The target is the tail terminator from an unclassified Caudoviricetes phage, possibly just one domain of it.

Target sequence: MATNWAQAAQELSKLIEDNTKYEADVQPSNLNIPGFWVTPVSRDFDTLDGESSLVTFEVFGVVSPAPGVMDVLTELSDMQDALRELGDTLPQLHGIAQFAEIYQVALDSKNPDGLPGIKTTITLEVD

Starting nanobody, numbered sequentially along the chain: EVQLVESGGGLVQPGGSLRLSCAASGGTSSINITGWFRQAPGKEREFVAAISTSIGFTAYADSVKGRFTISADNSKNTAYLQMNSLKPEDTAVYYCAKAQTIGKYDWGQGTLVTVSS

Folding the sequences together gives this model.
């Protein structure tokens, strides 16, 4: 049975790819780096009129550490700006909150230290 | 093009403190990422600390964690490196760098820090 949030995650991934220079994916194994991982963790609530739902996702912008700290910070800053611009231009996005913390994002078990990433929560309205 | 001027270096005894400044002028950049690097005699340049006020993050080399603090004043286009509990191993020329884009930095001229009895 298809769920509303699974469709919303794919829609958010497409919005990111269509409106930024970055790739996005819900499946961490498919994600090219740098890219946005739309995580499976979300919170749903309906609007007061019941005609749509607001789905909030955690989205991690993930980069390679290989070029060094300054390049990591520069790319994460570019990714953060891209999502902020997305929220400014797309009416279906009801909120973008960005966290002032760099995470080690584990995309698979073969990279136990994870990759540097920055978290943004994005709220998407779905019909 | 951005010009970077470091200041605040000098001679200090072990256990002492210094505060380095990196003043930026000229050029424009939406990216506010500044780093400090150091080069000791006969060694390769190594990363010390970096700050991004746009993503609200600081990073430090393991050798300086807990002793050095990086900060920035965006209204003055200046980054600071507060260096406490200095050791002879911290003796180096300290350089600031400011990112233009990935892999492209502007560098200052350097300021010498000597930690010696």
């Amino acid at each position: 049975m298809a769920t509303n949030w699974a469709q919303a995650a794919q829609e958010l991934s497409k919005l990111i790819e269509d409106n930024t220079k970055y790739e996005a994916d819900v499946q961490p194994s498919n994600l090219n780096i740098p890219g946005f991982w739309v995580t499976p963790v979300s919170r749903d609530f309906d609007t007061l009129d019941g005609e749509s739902s607001l789905v909030t996702f955690e989205v991690f912008g993930v980069v390679s550490p290989a070029p060094g700290v300054m390049d990591v910070l520069t790319e994460l800053s570019d990714m953060q700006d891209a999502l902020r611009e997305l929220g400014d231009t797309l009416p279906q996005l009801h909120g973008i909150a960005q966290f002032a913390e760099i995470y080690q994002v584990a995309l698979d078990s073969k990279n136990p230290d994870g990759l540097p990433g920055i978290k943004t929560t994005i709220t998407l309205e779905v019909d | 093009e951005v010009q970077l001027v470091e200041s605040g270096g000098g001679l200090v005894q072990p256990g002492g403190s210094l505060r380095l400044s990196c003043a930026a002028s000229g050029g424009t950049s939406s990216i506010n990422i500044t780093g400090w690097f150091r080069q000791a005699p006969g060694k390769e340049r190594e990363f010390v600390a970096a700050i991004s006020t746009s993503i609200g993050f600081t990073a430090y080399a393991d050798s300086v964690k807990g002793r050095f603090t990086i900060s920035a004043d965006n209204s003055k286009n200046t980054a600071y490196l507060q260096m406490n509990s200095l050791k002879p191993e911290d003796t180096a020329v300290y350089y600031c760098a400011k990112a233009q884009t990935i892999g492209k930095y502007d560098w200052g001229q350097g300021t010498l820090v000597t930690v010696s009895s």

All structures and outcomes here came from comparing computed models, and none was measured.

## Variant 1: positions 55 and 103

The nanobody's isoleucine 55 went to valine, and glycine 103 to serine. In CDR2, Ile55 had rested against the target's Leu73, Leu76, Ser77 and Gln80, while Gly103 in CDR3 only grazed target Asp71. The pair was expected to weaken the complex. No reliable pose emerged. Valine may have been too short for that helical patch, though serine could also have contributed.

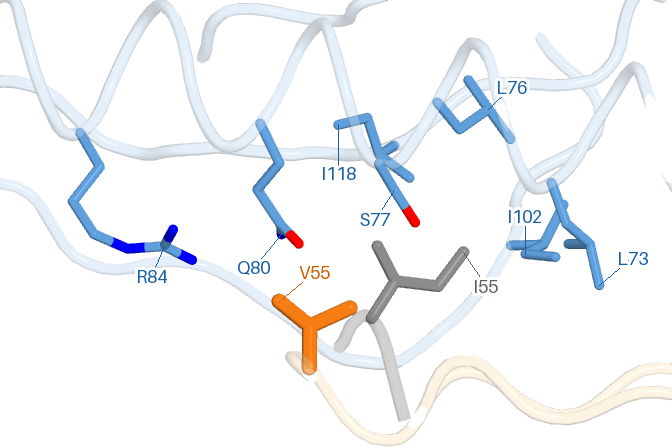
Isoleucine 55 to valine near target Leu73, Leu76, Ser77 and Gln80, with the old side chain gray, the new one orange and target residues blue. Only one of the repeated predictions is pictured each time, with dashes for its possible hydrogen bonds; only those that persist from model to model count as bonds in the text.

## Variant 2: position 99

Alanine 99 in CDR3, lightly touching target Met70 and Thr74, became arginine. Under this substitution, predicted affinity went down. The binding mode became uncertain, perhaps because a long, charged side chain fitted poorly beside the methionine.

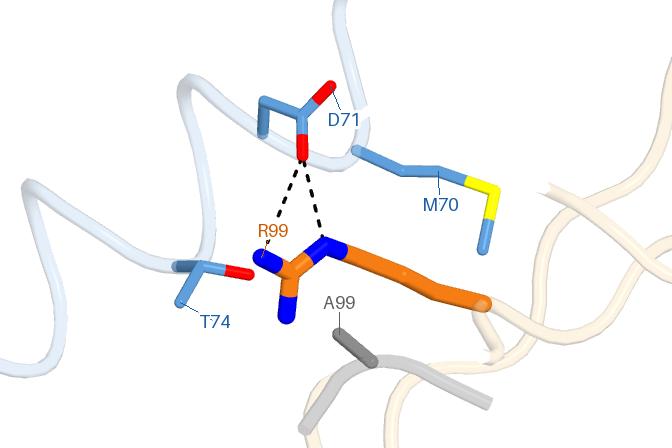
Alanine 99 to arginine, with target Met70, Asp71 and Thr74.

## Variant 3: positions 52 and 56

In CDR2, serine 52 became histidine and glycine 56 became leucine. Ser52 had no consistent partner, and Gly56 brushed target Ala100. Modelled engagement of the target waned. The nanobody could not be placed with confidence, and either larger residue might have crowded the loop.

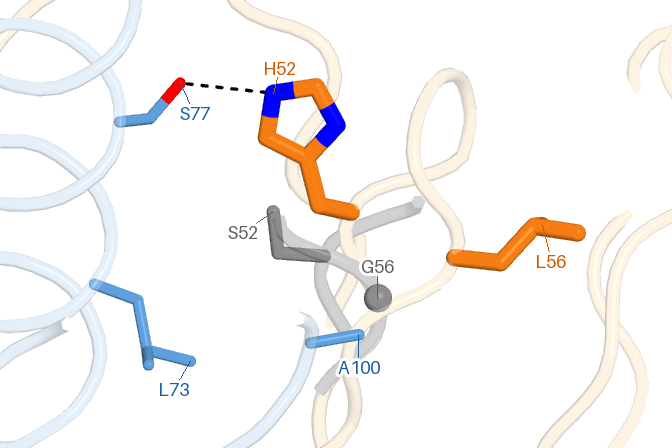
Serine 52 to histidine and glycine 56 to leucine, with target Leu73, Ser77 and Ala100.

## Variant 4: positions 35 and 54

Glycine 35 in CDR1 went to leucine, and serine 54 in CDR2 to aspartate. Gly35 had just reached target Met70, and Ser54 had hydrogen-bonded to target Ser77. The predictions suggested that the pair greatly impaired binding. No dependable pose remained. Leucine may have lacked room near Met70, but this variant could not separate the two effects.

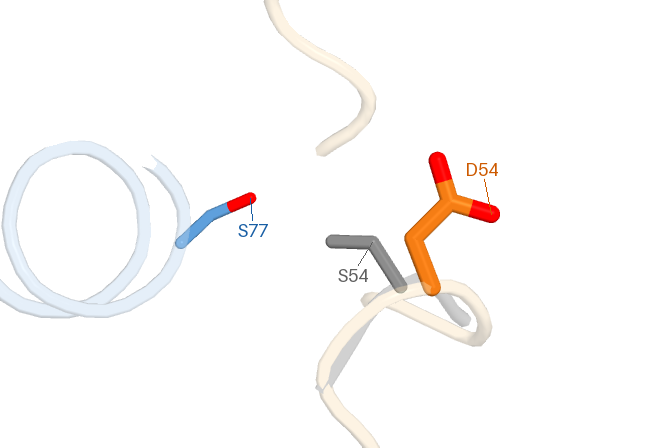
Serine 54 to aspartate beside target Ser77, overlaid on the earlier design's pose.

## Variant 5: position 31

Isoleucine 31 in CDR1, which leaned on target Thr74, became serine. This was expected to leave the complex about as stable as the current lead's. Serine made no lasting contact, so the hydrophobic contact it replaced had apparently contributed little.

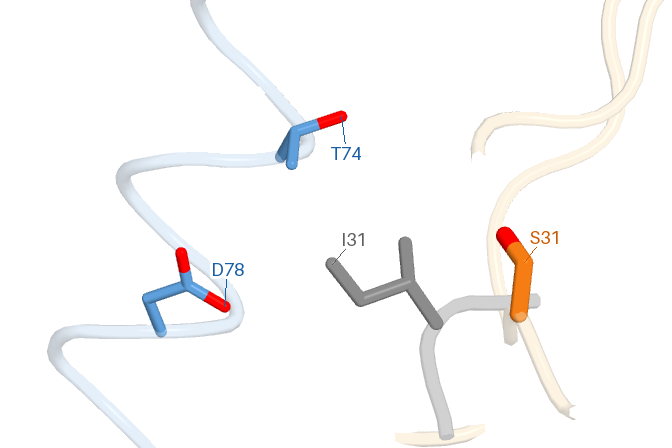
Isoleucine 31 to serine, with target Thr74 and Asp78.

## Variant 6: position 59

Alanine 59 in CDR2, in marginal contact with target Val69, became asparagine. Computed affinity dropped sharply. There was no trustworthy pose to inspect, but a larger, polar amide plausibly sat badly against a valine that offered no side-chain hydrogen bonds.

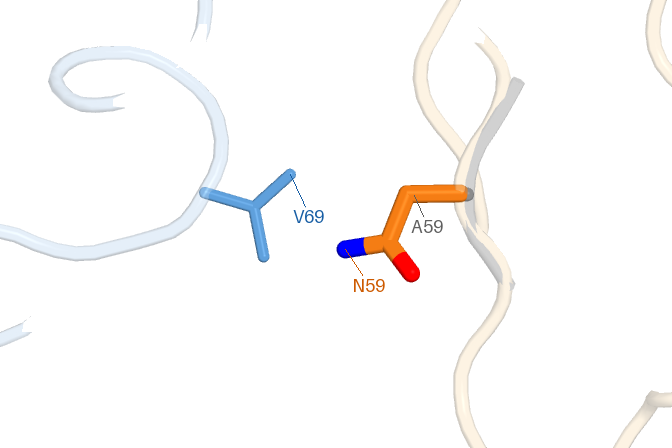
Alanine 59 to asparagine beside target Val69, overlaid on the earlier design's pose.

## Variant 7: positions 54 and 99

Serine 54 went to threonine, and alanine 99 to methionine. The serine had bonded to target Ser77, and the alanine had skimmed target Met70 and Thr74. Predicted engagement fell steeply. The complex had no settled arrangement. As with arginine, a long side chain at 99 may have been hard to fit, although threonine's share was unknown.

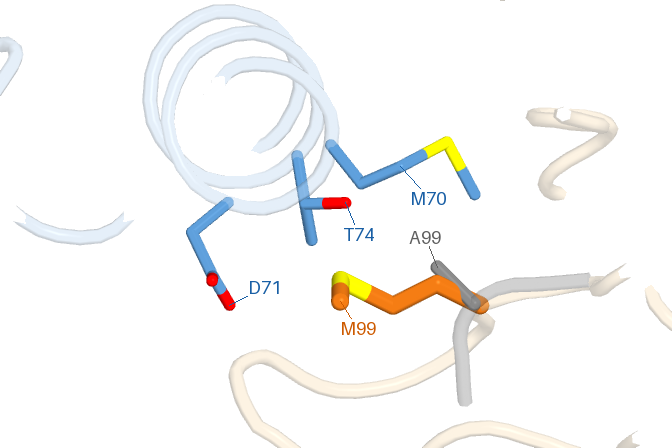
Alanine 99 to methionine, with target Met70, Asp71 and Thr74.

## Variant 8: positions 55 and 57

Isoleucine 55 became glycine, and phenylalanine 57 became tryptophan. Ile55 had covered target Leu73, Leu76, Ser77 and Gln80, while Phe57, also in CDR2, lay against the target's Leu73 and Ile102. In the models, binding was probably much weaker. No convincing pose was found. Losing a well-packed side chain, enlarging the nearby ring, or both could have been responsible.

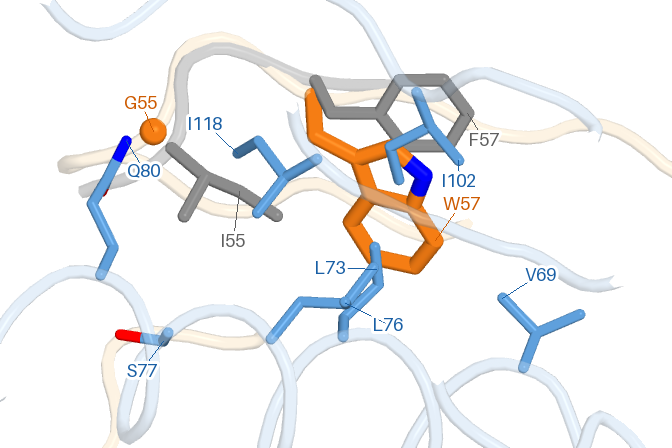
Isoleucine 55 to glycine and phenylalanine 57 to tryptophan near target Leu73, Leu76 and Ile102, overlaid on the earlier design's pose.

## Variant 9: position 52

Serine 52, still without a regular target partner, became arginine. This was expected to weaken the complex severely. Its placement was again unreliable. Together with the histidine variant, this suggested that position 52 had little space, even though serine made no steady contact.

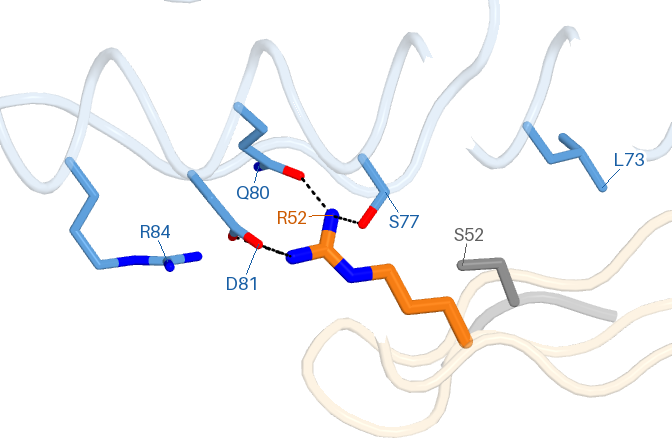
Serine 52 to arginine, with target Leu73, Ser77 and Asp81.

## Variant 10: positions 50 and 99

Alanine 50 in CDR2 went to proline, and alanine 99 to glycine. Ala50 had lightly touched target Val69, Met70 and Leu73, and Ala99 had grazed target Met70 and Thr74. Under these substitutions, predicted affinity fell a long way. No clear pose survived. Proline may have distorted the backbone, or glycine may have loosened the base of CDR3.

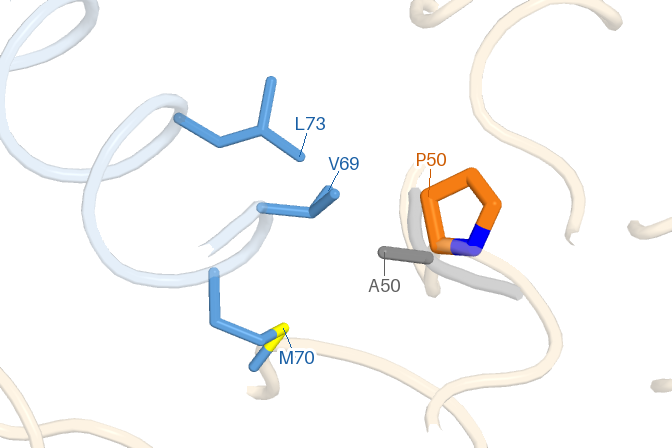
Alanine 50 to proline near target Val69, Met70 and Leu73, overlaid on the earlier design's pose.

## Variant 11: position 57

Phenylalanine 57, which lay against the target's Leu73 and Ile102, became valine. Modelled engagement intensified, and this variant became the current lead. Val57 gave up Leu73 and packed against Ala100 and Ile102 in a target loop, while the nanobody's Ser52 gained a hydrogen bond to target Ser77. The smaller hydrophobic side chain probably let CDR2 settle more snugly.

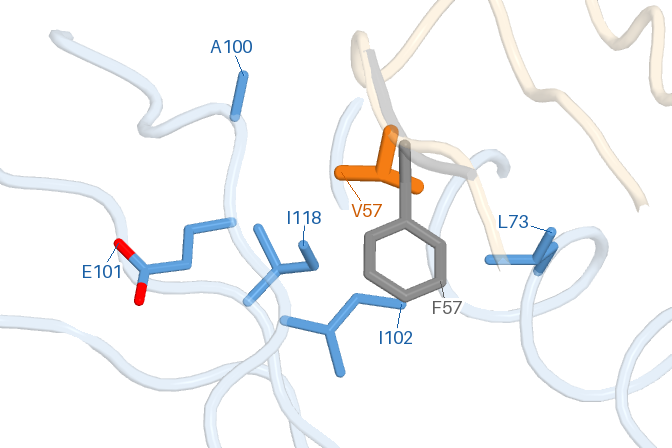
Phenylalanine 57 to valine, with target Leu73, Ala100 and Ile102.

## Variant 12: position 54

On the Val57 lead, serine 54, hydrogen-bonded to target Ser77, became aspartate. This probably made little difference to predicted binding, and it was not kept. Asp54 preserved the bond, although the nanobody's Ser52 lost its own bond to Ser77 and Ile55 lost contact with target Gln80. Aspartate's being tolerated here cast suspicion on Leu35 in variant 4, though the lead had since changed.

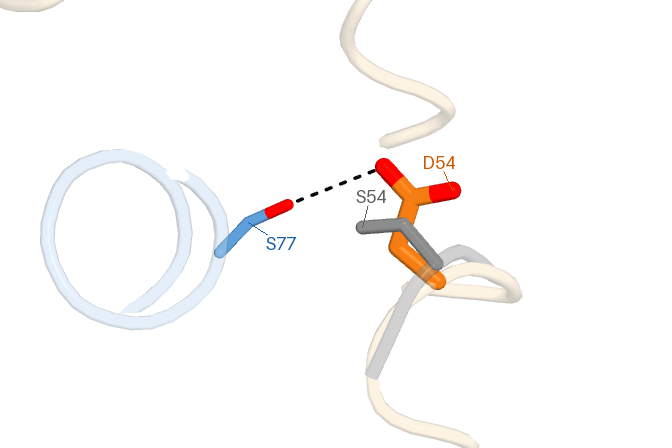
Serine 54 to aspartate, with target Ser77.

## Variant 13: positions 33 and 55

Isoleucine 33 in CDR1 went to arginine, and isoleucine 55 to leucine. Ile33 had packed against target Met70, Leu73 and Thr74. In the current lead, Ile55 touched target Leu76, Ser77, Gln80 and Ile118. The pair was expected to weaken the complex.

Leu55 kept all those partners and added Leu73. Arg33 retained Thr74 and hydrogen-bonded to target Ser77, but left Met70 and Leu73. That lost hydrophobic packing was the likelier cause, though neither substitution was tried alone.

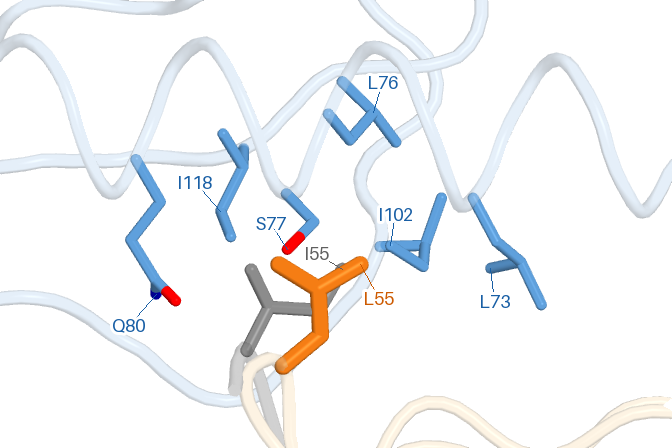
Isoleucine 55 to leucine, with target Leu73, Leu76, Ser77, Gln80 and Ile118.

## Variant 14: positions 54 and 55

Serine 54 became aspartate, and isoleucine 55 became valine. Ser54 had bonded to target Ser77, and Ile55 had spanned target Leu76, Ser77, Gln80 and Ile118. Computed affinity went down. Asp54 held its bond and the nanobody's Ser52 again lost its own, but Val55 reached only Ser77. Since aspartate alone had been neutral, this pointed to valine being too short, consistent with variant 1.

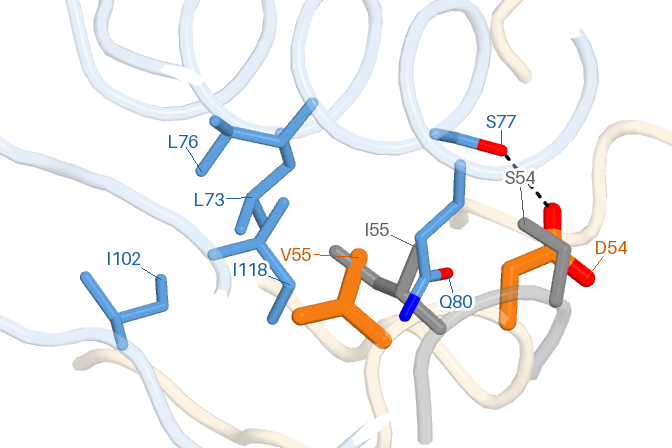
Isoleucine 55 to valine and serine 54 to aspartate, with target Leu76, Ser77, Gln80 and Ile118.

## Variant 15: positions 54 and 102

Serine 54 went to aspartate, and the nanobody's isoleucine 102 to leucine. Ser54 had bonded to target Ser77, and this CDR3 isoleucine had rested on target Thr74 and Glu75. Predicted engagement persisted essentially unchanged, so the current lead stayed.

Leu102 kept both partners and added target Asp71. Asp54 bonded to Ser77, while the nanobody lost the Ser52 bond and the Ile55 contact with target Ile118. Either aliphatic residue seemed adequate at 102.

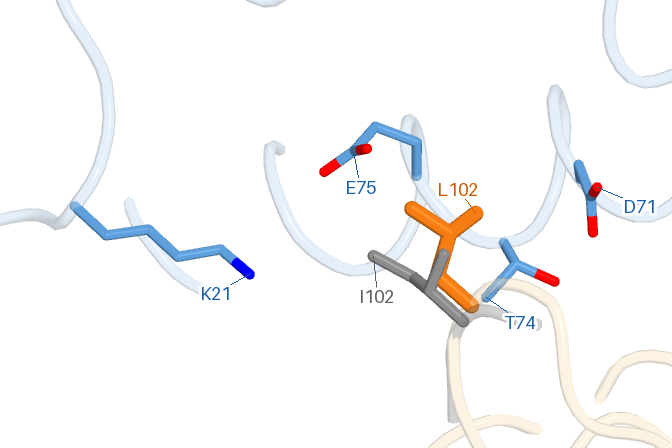
The nanobody's isoleucine 102 to leucine, with target Asp71, Thr74 and Glu75.

## Variant 16: positions 54 and 101

Serine 54 became asparagine, and threonine 101 in CDR3 became histidine. The serine had bonded to target Ser77, while the threonine only brushed target Thr74. The models indicated no real difference in binding, and neither was kept. Asn54 bonded to target Asp81 instead, and His101 remained peripheral. One polar contact had apparently stood in for another.

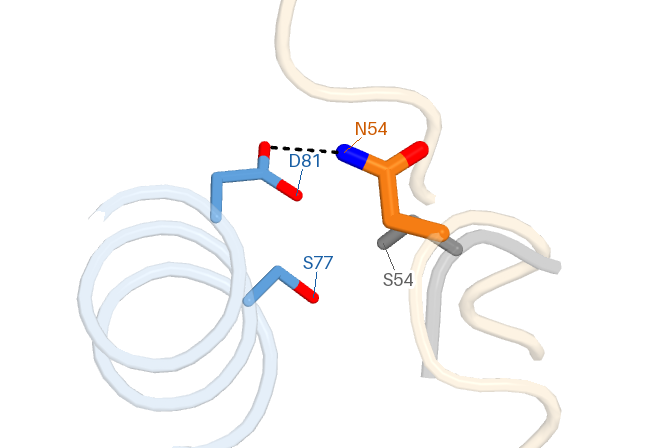
Serine 54 to asparagine, with target Ser77 and Asp81.

## Variant 17: positions 31 and 34

In CDR1, isoleucine 31 went to arginine and threonine 34 to serine. In the current lead, Ile31 lay against target Asp78, and Thr34 grazed target Met70. The pair was expected to strengthen the complex, and both were carried forward.

Arg31 formed a salt bridge with Asp78 and packed against target Thr74. Ser34 still only grazed Met70, and the nanobody's Ile55 gained a backbone hydrogen bond to target Gln98. Pairing a positive charge with the aspartate was a plausible explanation, but Ser34 could have helped too.

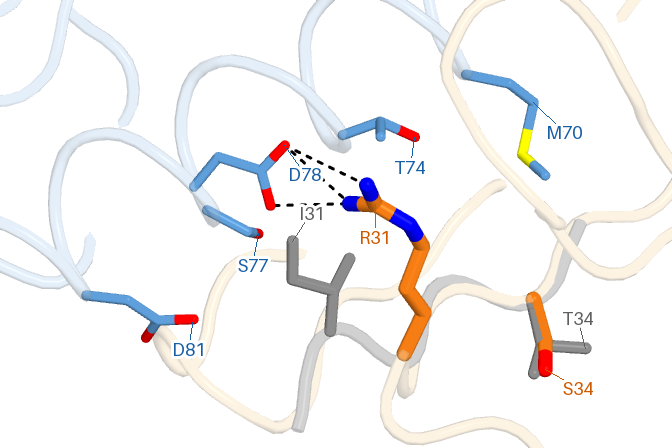
Isoleucine 31 to arginine and threonine 34 to serine, with target Met70, Thr74 and Asp78.

## Variant 18: positions 50 and 54

Alanine 50 became glycine, and serine 54 became aspartate. Ala50 had skimmed target Val69, Met70 and Leu73, while Ser54 now only lightly touched target Ser77, Asp81 and Arg84. Under these substitutions, predicted affinity went up, and both were kept.

Gly50 stayed in faint contact with Met70 and Leu73, and Asp54 with Ser77 and Arg84. These contacts did not explain the gain. Aspartate's earlier neutrality hinted at a role for glycine, but that comparison involved a different lead.

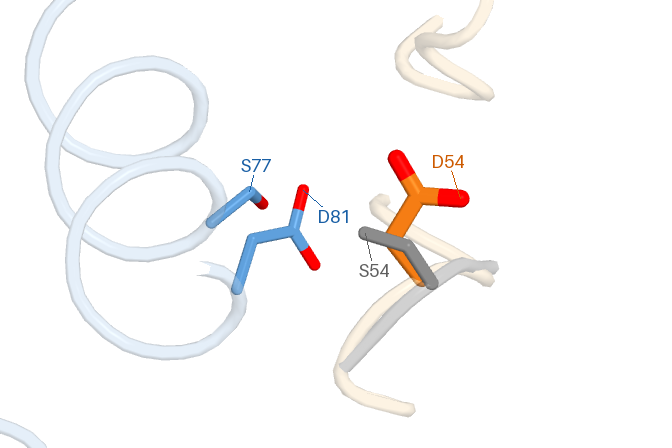
Serine 54 to aspartate, with target Ser77 and Asp81.

## What this target wants

The best design combined Arg31, Ser34, Gly50, Asp54 and Val57. It was predicted to bind far better than the starting nanobody, with moderate confidence in the interface.

Final sequence: EVQLVESGGGLVQPGGSLRLSCAASGGTSSRNISGWFRQAPGKEREFVAGISTDIGVTAYADSVKGRFTISADNSKNTAYLQMNSLKPEDTAVYYCAKAQTIGKYDWGQGTLVTVSS

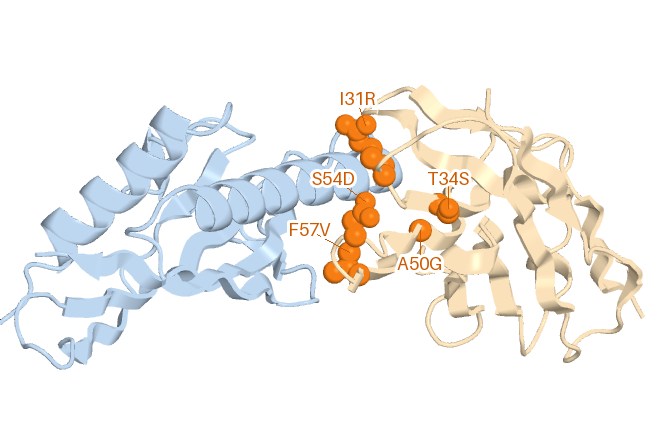
The whole final complex, with the target pale blue, the nanobody pale orange and side chains that differ from the start as orange spheres.

The predictions favored hydrophobic cover over the target's helical surface. Nanobody Ile33 covered Met70, Leu73 and Thr74, while the framework's Phe37 and Phe47 met Met70, with Phe47 also on Val69. Position 55 needed isoleucine's reach toward target Leu76, Gln80 and Ile118, and position 57 preferred a compact valine against the target loop from Ala100 to Ile102. Nanobody position 102 accepted isoleucine or leucine over Thr74 and Glu75.

Among polar contacts, the models favored arginine at 31 facing target Asp78 and a small serine at 52 bonding to target Ser77. Nanobody Tyr105 and the Gly103 backbone hydrogen-bonded to target Asp71, and Tyr105 also packed against Met70. Position 54 accommodated serine, aspartate or asparagine.

The predictions argued against arginine at 52 or 99, asparagine at 59 and shortening Ile55. Bulk at 35, 56 or 57, charge at 33 and proline at 50 also looked risky, though each was tested only alongside another substitution.